# Substitutions in a minibinder against a staphylococcal PemK/MazF toxin

The target is a PemK/MazF family toxin from a type II toxin-antitoxin system of Staphylococcus.

Target sequence: MKHKGVKSMIKQFDIISVNHDDYFIVVSNNLVNQNSDTIWVMPITSNEQKYVTDILLVTKKNIIKGIIDTTQISHLIIEQCNYKVLDHAQPRIYKAIVDAIEAHIEIL

Starting binder sequence: MSELEKIKEAYEFFDKNADTLQENKEEALEYLKEFGITDEDIKYAKEWLEGIGGVYNLVAALEQEIEKRENQ

Modelled complex:
Amino acid sequence: MKHKGVKSMIKQFDIISVNHDDYFIVVSNNLVNQNSDTIWVMPITSNEQKYVTDILLVTKKNIIKGIIDTTQISHLIIEQCNYKVLDHAQPRIYKAIVDAIEAHIEIL
Amino acid sequence: MSELEKIKEAYEFFDKNADTLQENKEEALEYLKEFGITDEDIKYAKEWLEGIGGVYNLVAALEQEIEKRENQ
């Protein structure tokens, strides 16, 4: 069984850049991140609120600003992208991020 | 009191009390009004507070506005 060091380094709620242009927050949990070639992410966009599910990003290093657009969940195949871990979301917004994701998939 | 001082006092209050106010957004909205925070101070202040992020959205918005004004 192989675990690539790069996959073990990505953590839930890390803020990453992809191709130097786009910022994302990692939302898949660390068990998934360590055992799968695929992670789940949401884009960081401008500070202009559009939806009640928008979460204003608060990070540990305070170097990445913007809104987590929880309507745009997607996947990344780690071996196929050039990424850098830049920052990490503060714990105080974790529940709000999860609640926003759950709101999109709630059975009505 | 200056506009920046008003924003800083609001930030400190909401940041200190965020966990409690997150569970009572009606009370948080009343405090927002009592501080006199308007859309000229914080764009979308009420909307940030009323969304799922709640008080944590508002605290982040206040912090960012303080940083912006102090760097002018």

All structures and binding effects described here are predicted by computation, and none has been measured.

## Step 1. Binder positions 60 and 61

After A to E at positions 60 and 61, predicted affinity stands far below that of the starting design. A60 rests on target L56 and A61 grazes it, but the variant has no reliable binding pose. Two long, charged side chains probably fit poorly beside this leucine.

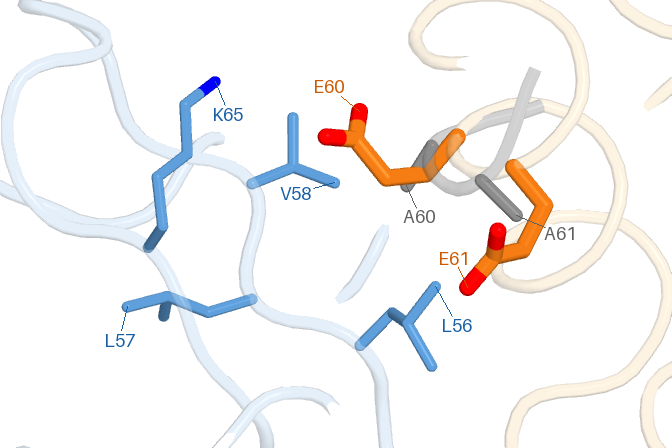
A to E at positions 60 and 61 near target L56, with old side chains gray, new ones orange and target residues blue. In every panel, a dashed line is a polar contact in that particular model; the discussion ignores those that don't recur across predictions.

## Step 2. Binder positions 60 and 63

With A to D at position 60 and E to S at position 63, predicted affinity falls. The binder again cannot be placed confidently. E63 has no stable contact to lose, so charge beside target L56 is the likelier cause, though neither substitution is isolated.

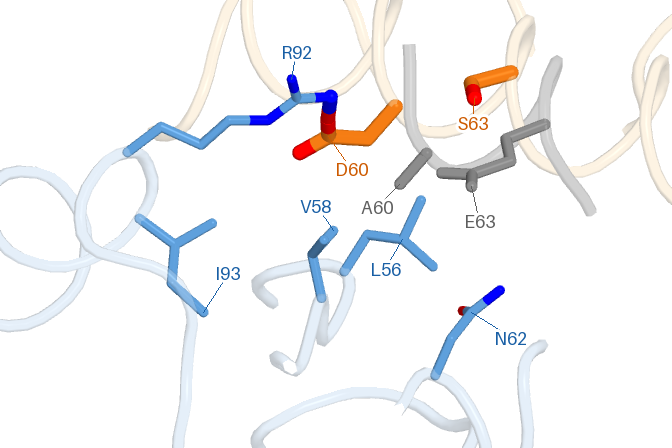
A to D at position 60 and E to S at position 63, near target L56 and R92.

## Step 3. Binder position 64

The computed verdict on Q to N at position 64 is favorable. The amide trades a hydrogen bond to target N47 for one to target K65, which may suit its shorter reach. This becomes the best design so far.

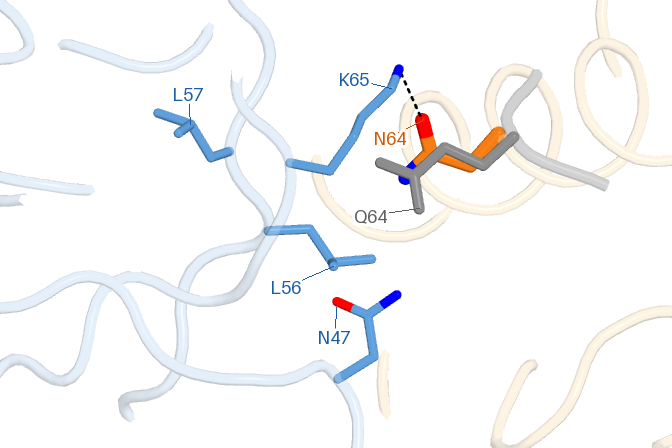
Q to N at position 64, near target N47 and K65.

## Step 4. Binder position 47

With E to D at position 47, the binder is expected to bind much as before. E47 has no lasting contact in this design, and D47 only brushes target Q49. Glutamate stays.

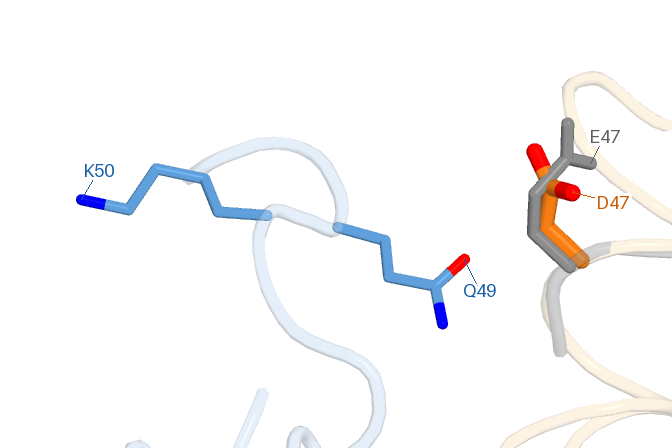
E to D at position 47, near target Q49 and K50.

## Step 5. Binder position 47

Modelling estimates that E to W at position 47 diminishes binding. Tryptophan adds packing and a hydrogen bond with target Q49, so the contacts do not explain the decline. It is discarded.

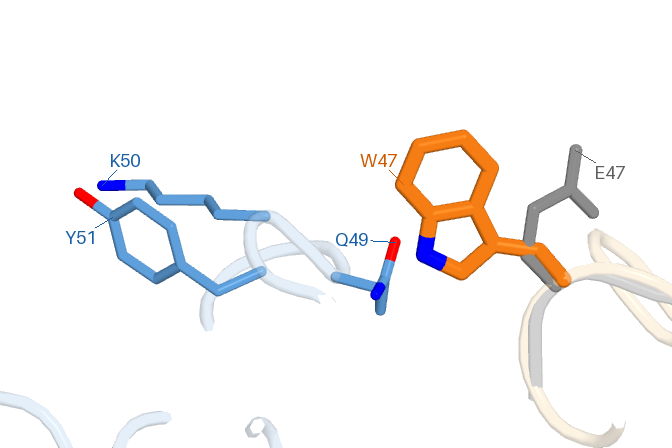
E to W at position 47, near target Q49 and Y51.

## Step 6. Binder positions 44 and 51

After Y to D at position 44 and G to S at position 51, predicted affinity exceeds that of the best design so far. Serine packs against target V52, which glycine hardly reaches, while position 44 shifts a faint contact from target E48 to Q49. Binder W48 loses its packing on target D54. The snugger loop may help, but credit belongs to the pair, and both are kept.

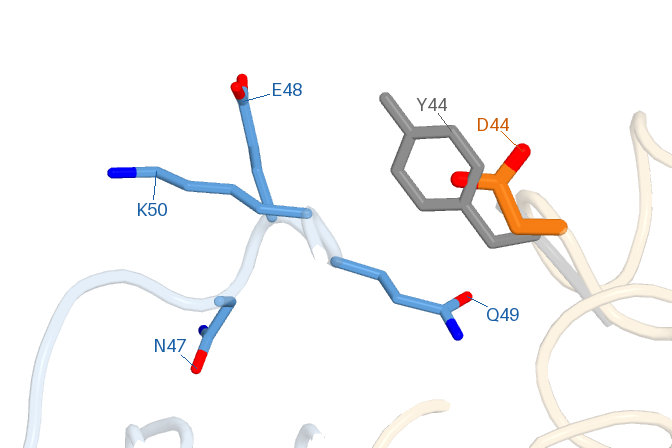
Y to D at position 44, near target E48 and Q49.

## Step 7. Binder positions 11 and 67

As a result of Y to D at position 11 and E to T at position 67, predicted affinity drops. Neither residue at position 11 engages the target steadily. The likelier cost is the loss of E67's salt bridge to target K65 and hydrogen bond to target N62. Neither substitution is kept.

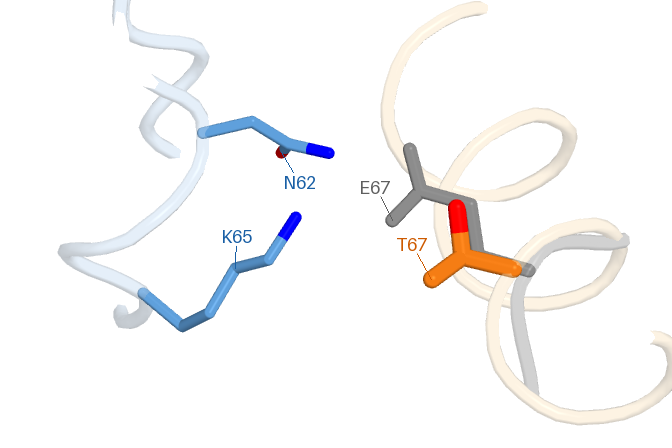
E to T at position 67, near target N62 and K65.

## Step 8. Binder position 53

G to M at position 53 is computed to be severely detrimental. Glycine lightly touches target I55 and A96, whereas methionine leaves no dependable pose. The loop may need glycine's small size or backbone freedom, and G53 stays.

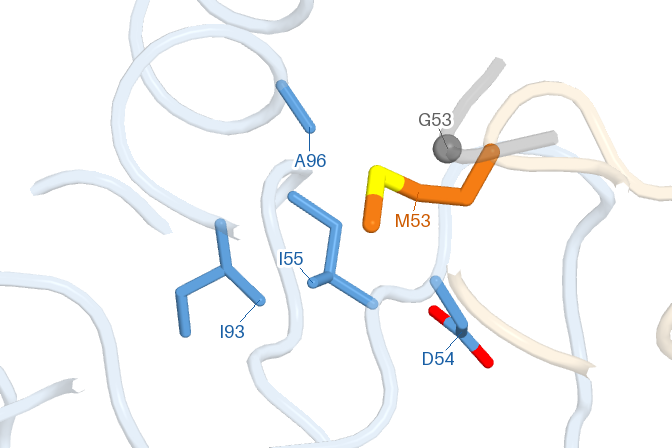
G to M at position 53, near target I55 and A96.

## Step 9. Binder positions 15 and 47

With D to L at position 15 and E to D at position 47, predicted binding is about the same. The salt bridge from D15 to target R92 disappears, while one forms between binder K43 and target E48, perhaps compensating. Position 47 still skims target Q49. The pair is not adopted.

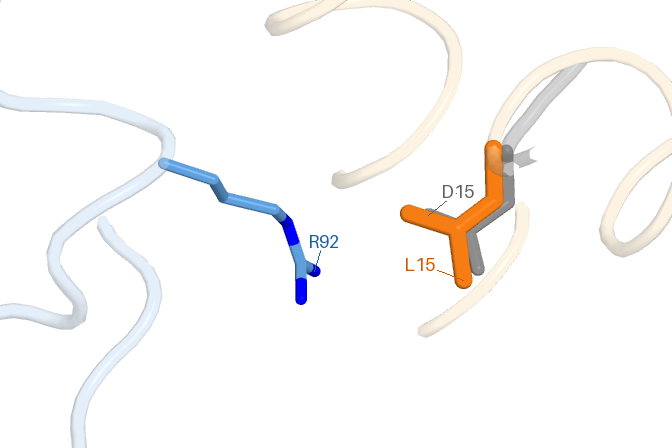
D to L at position 15, near target R92.

## Step 10. Binder position 57

Modelling indicates that N to T at position 57 greatly weakens binding. Asparagine hydrogen-bonds to the backbone of target D54 and L56, and with threonine no convincing pose emerges. The shorter, branched side chain probably cannot reproduce the amide's bonds. N57 stays.

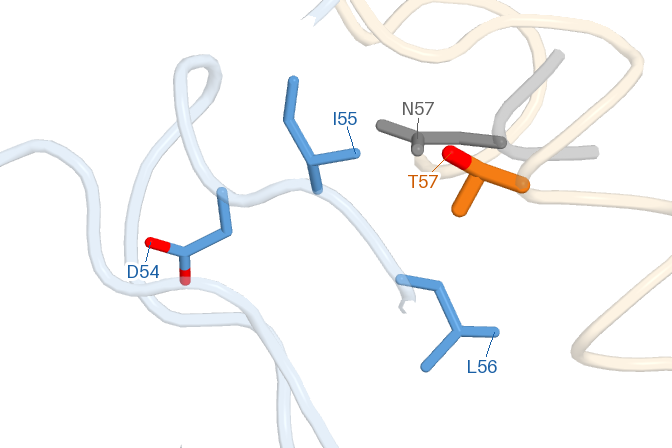
N to T at position 57, near target D54 and L56.

## Step 11. Binder position 60

After A to T at position 60, predicted affinity stands above that of the best design so far. Threonine preserves the packing on target L56, extends it to V58 and hydrogen-bonds to target R92. Its methyl and uncharged hydroxyl appear to suit the edge of a nonpolar patch better than the acids tried earlier. It is carried forward.

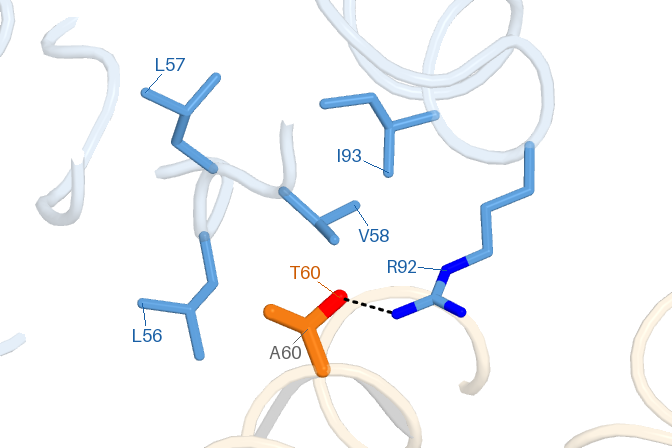
A to T at position 60, near target L56, V58 and R92.

## Step 12. Binder position 47

As a result of E to M at position 47, predicted affinity is neither gained nor lost. Only a marginal contact with target Q49 disappears, and methionine is not adopted.

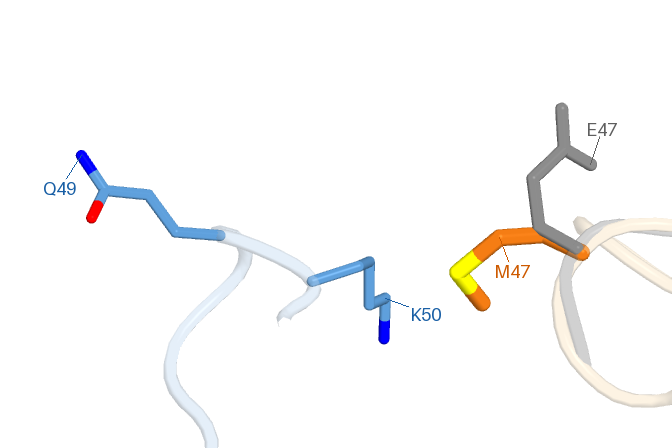
E to M at position 47, near target Q49 and K50.

## Step 13. Binder positions 11 and 47

Together, Y to L at position 11 and E to L at position 47 are computed to be beneficial. L47 settles against target Q49, which glutamate only grazes, and binder W48 regains its packing on target D54. Position 11 gives up a faint contact with target R92. Closer packing may explain the gain, but the substitutions cannot be separated. Both are kept.

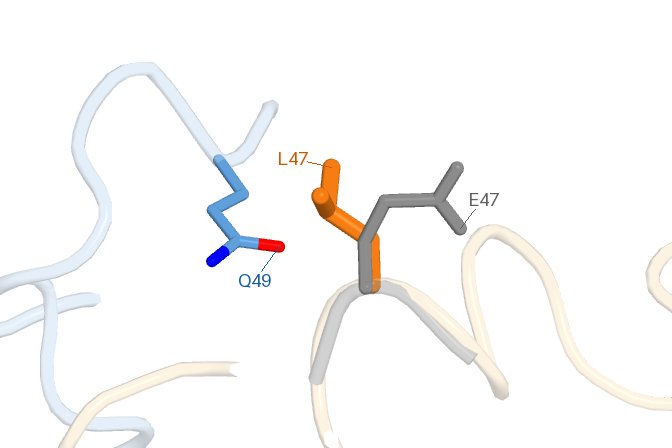
E to L at position 47, near target Q49.

## Step 14. Binder positions 53 and 67

With G to D at position 53 and E to A at position 67, the binder is expected to bind far less avidly. D53 presses against target A96 and D99, bringing two negative charges together, and binder I52 loses its packing on target D99 and A100. Alanine also forfeits the bonds to target N62 and K65. Either substitution could contribute, and both are dropped.

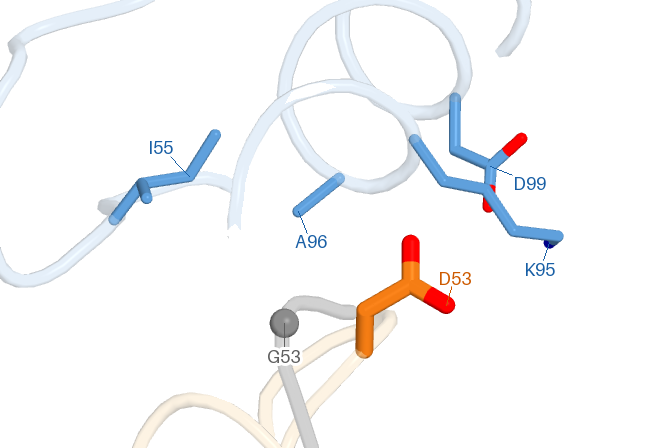
G to D at position 53, near target A96 and D99.

## Step 15. Binder position 52

Modelling estimates that I to F at position 52 reduces binding. The backbone hydrogen bond to target V52 survives, but the ring gains packing on target V52 and A103 while losing A100. Isoleucine's shape seems to fit better, and it stays.

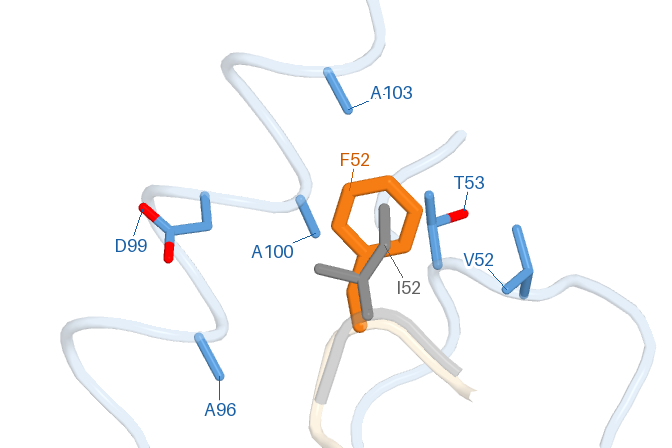
I to F at position 52, near target V52, A100 and A103.

## Step 16. Binder positions 52 and 67

After I to V at position 52 and E to P at position 67, predicted affinity lies below that of the best design so far. Valine retains isoleucine's partners. Proline is the likelier cause, since it removes the bonds to target N62 and K65 and may distort the binder's fourth helix. Neither is kept.

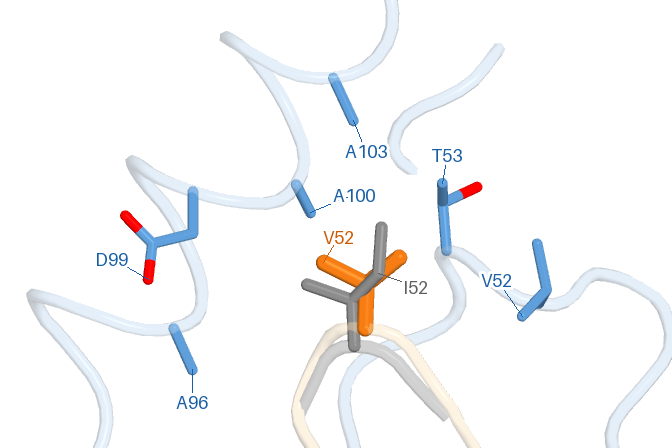
I to V at position 52, near target V52, T53 and A100.

## Step 17. Binder positions 56 and 63

The computed verdict on Y to F at position 56 with E to D at position 63 is unfavorable. Position 56 still brushes target R92, and D63 preserves the salt bridge that E63 now makes with that arginine. The contacts offer no explanation, and the pair is dropped.

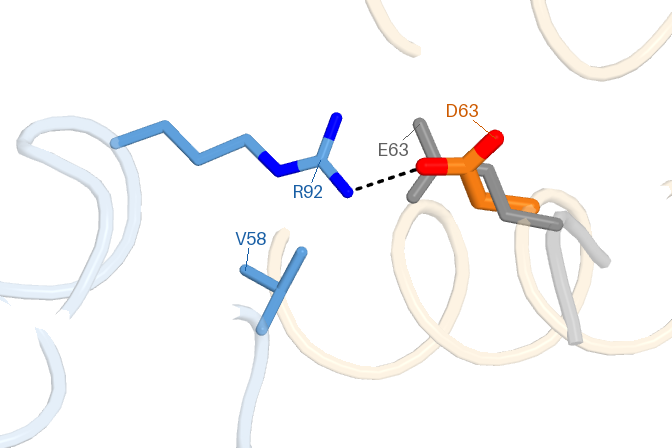
E to D at position 63, near target V58 and R92.

## Step 18. Binder position 56

With Y to D at position 56, the binder is predicted to bind much more weakly. Aspartate lies more closely against target R92 than tyrosine does, so the contacts do not account for this. The ring may support the binder's own fold, and Y56 stays.

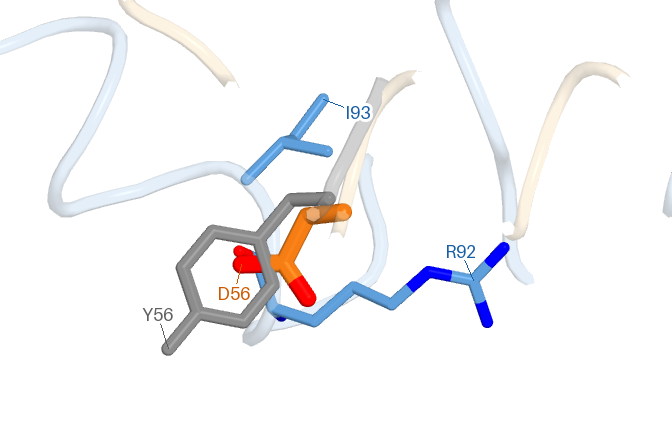
Y to D at position 56, near target R92 and I93.

## Step 19. Binder position 48

Modelling indicates that W to L at position 48 diminishes binding. Tryptophan spans target Q49, D54, L56 and I67, while leucine reaches only L56. This surface seems to need the broad ring, which is retained.

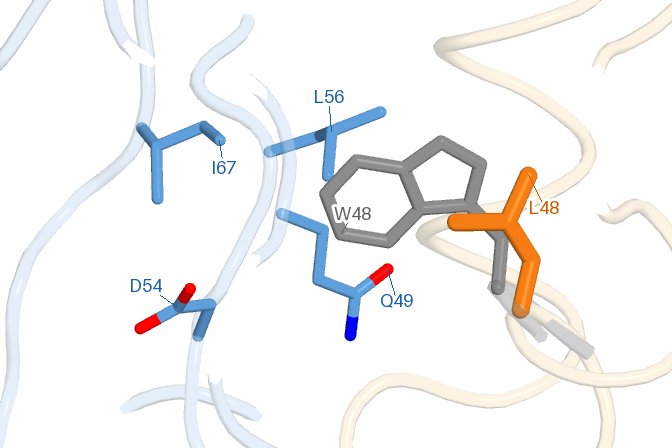
W to L at position 48, near target Q49, D54, L56 and I67.

## What this target wants from a binder

The best design overall is that of step 13, predicted to bind far better than the start. It carries L11, D44, L47, S51, T60 and N64.

Final binder sequence: MSELEKIKEALEFFDKNADTLQENKEEALEYLKEFGITDEDIKDAKLWLESIGGVYNLVTALENEIEKRENQ

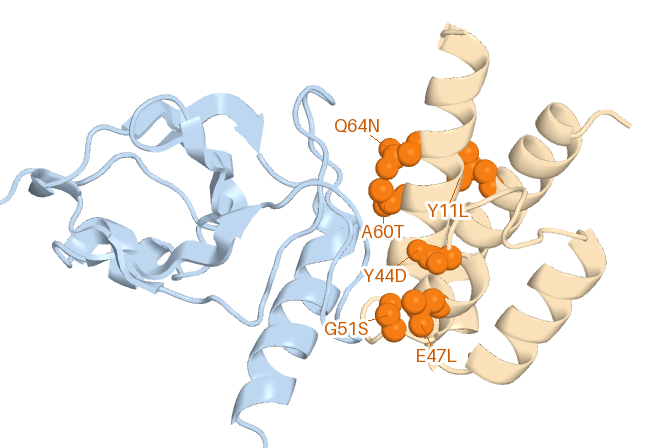
The final complex, with the target pale blue, the binder pale orange and side chains that differ from the start as orange spheres.

Around target L56, the predictions favor a broad aromatic at binder position 48, asparagine at 57 to bond with the target backbone, and a small, uncharged threonine at 60. In the binder's loop they favor isoleucine at 52, lying on target T53, D99 and A100, followed by glycine at 53. Binder S51 and L47 add packing, although each is supported only as part of a pair.

Along the binder's fourth helix, the favored side chains are polar: E63 faces target R92, N64 bonds to target K65, and E67 engages target K65 and N62.

The predictions disfavor acids at binder positions 56 and 60, bulk or negative charge at 53, phenylalanine at 52, tryptophan at 47 and removal of E67, with the evidence at 60, at 67 and for charge at 53 coming from paired substitutions. Added contacts alone do not ensure better predicted binding.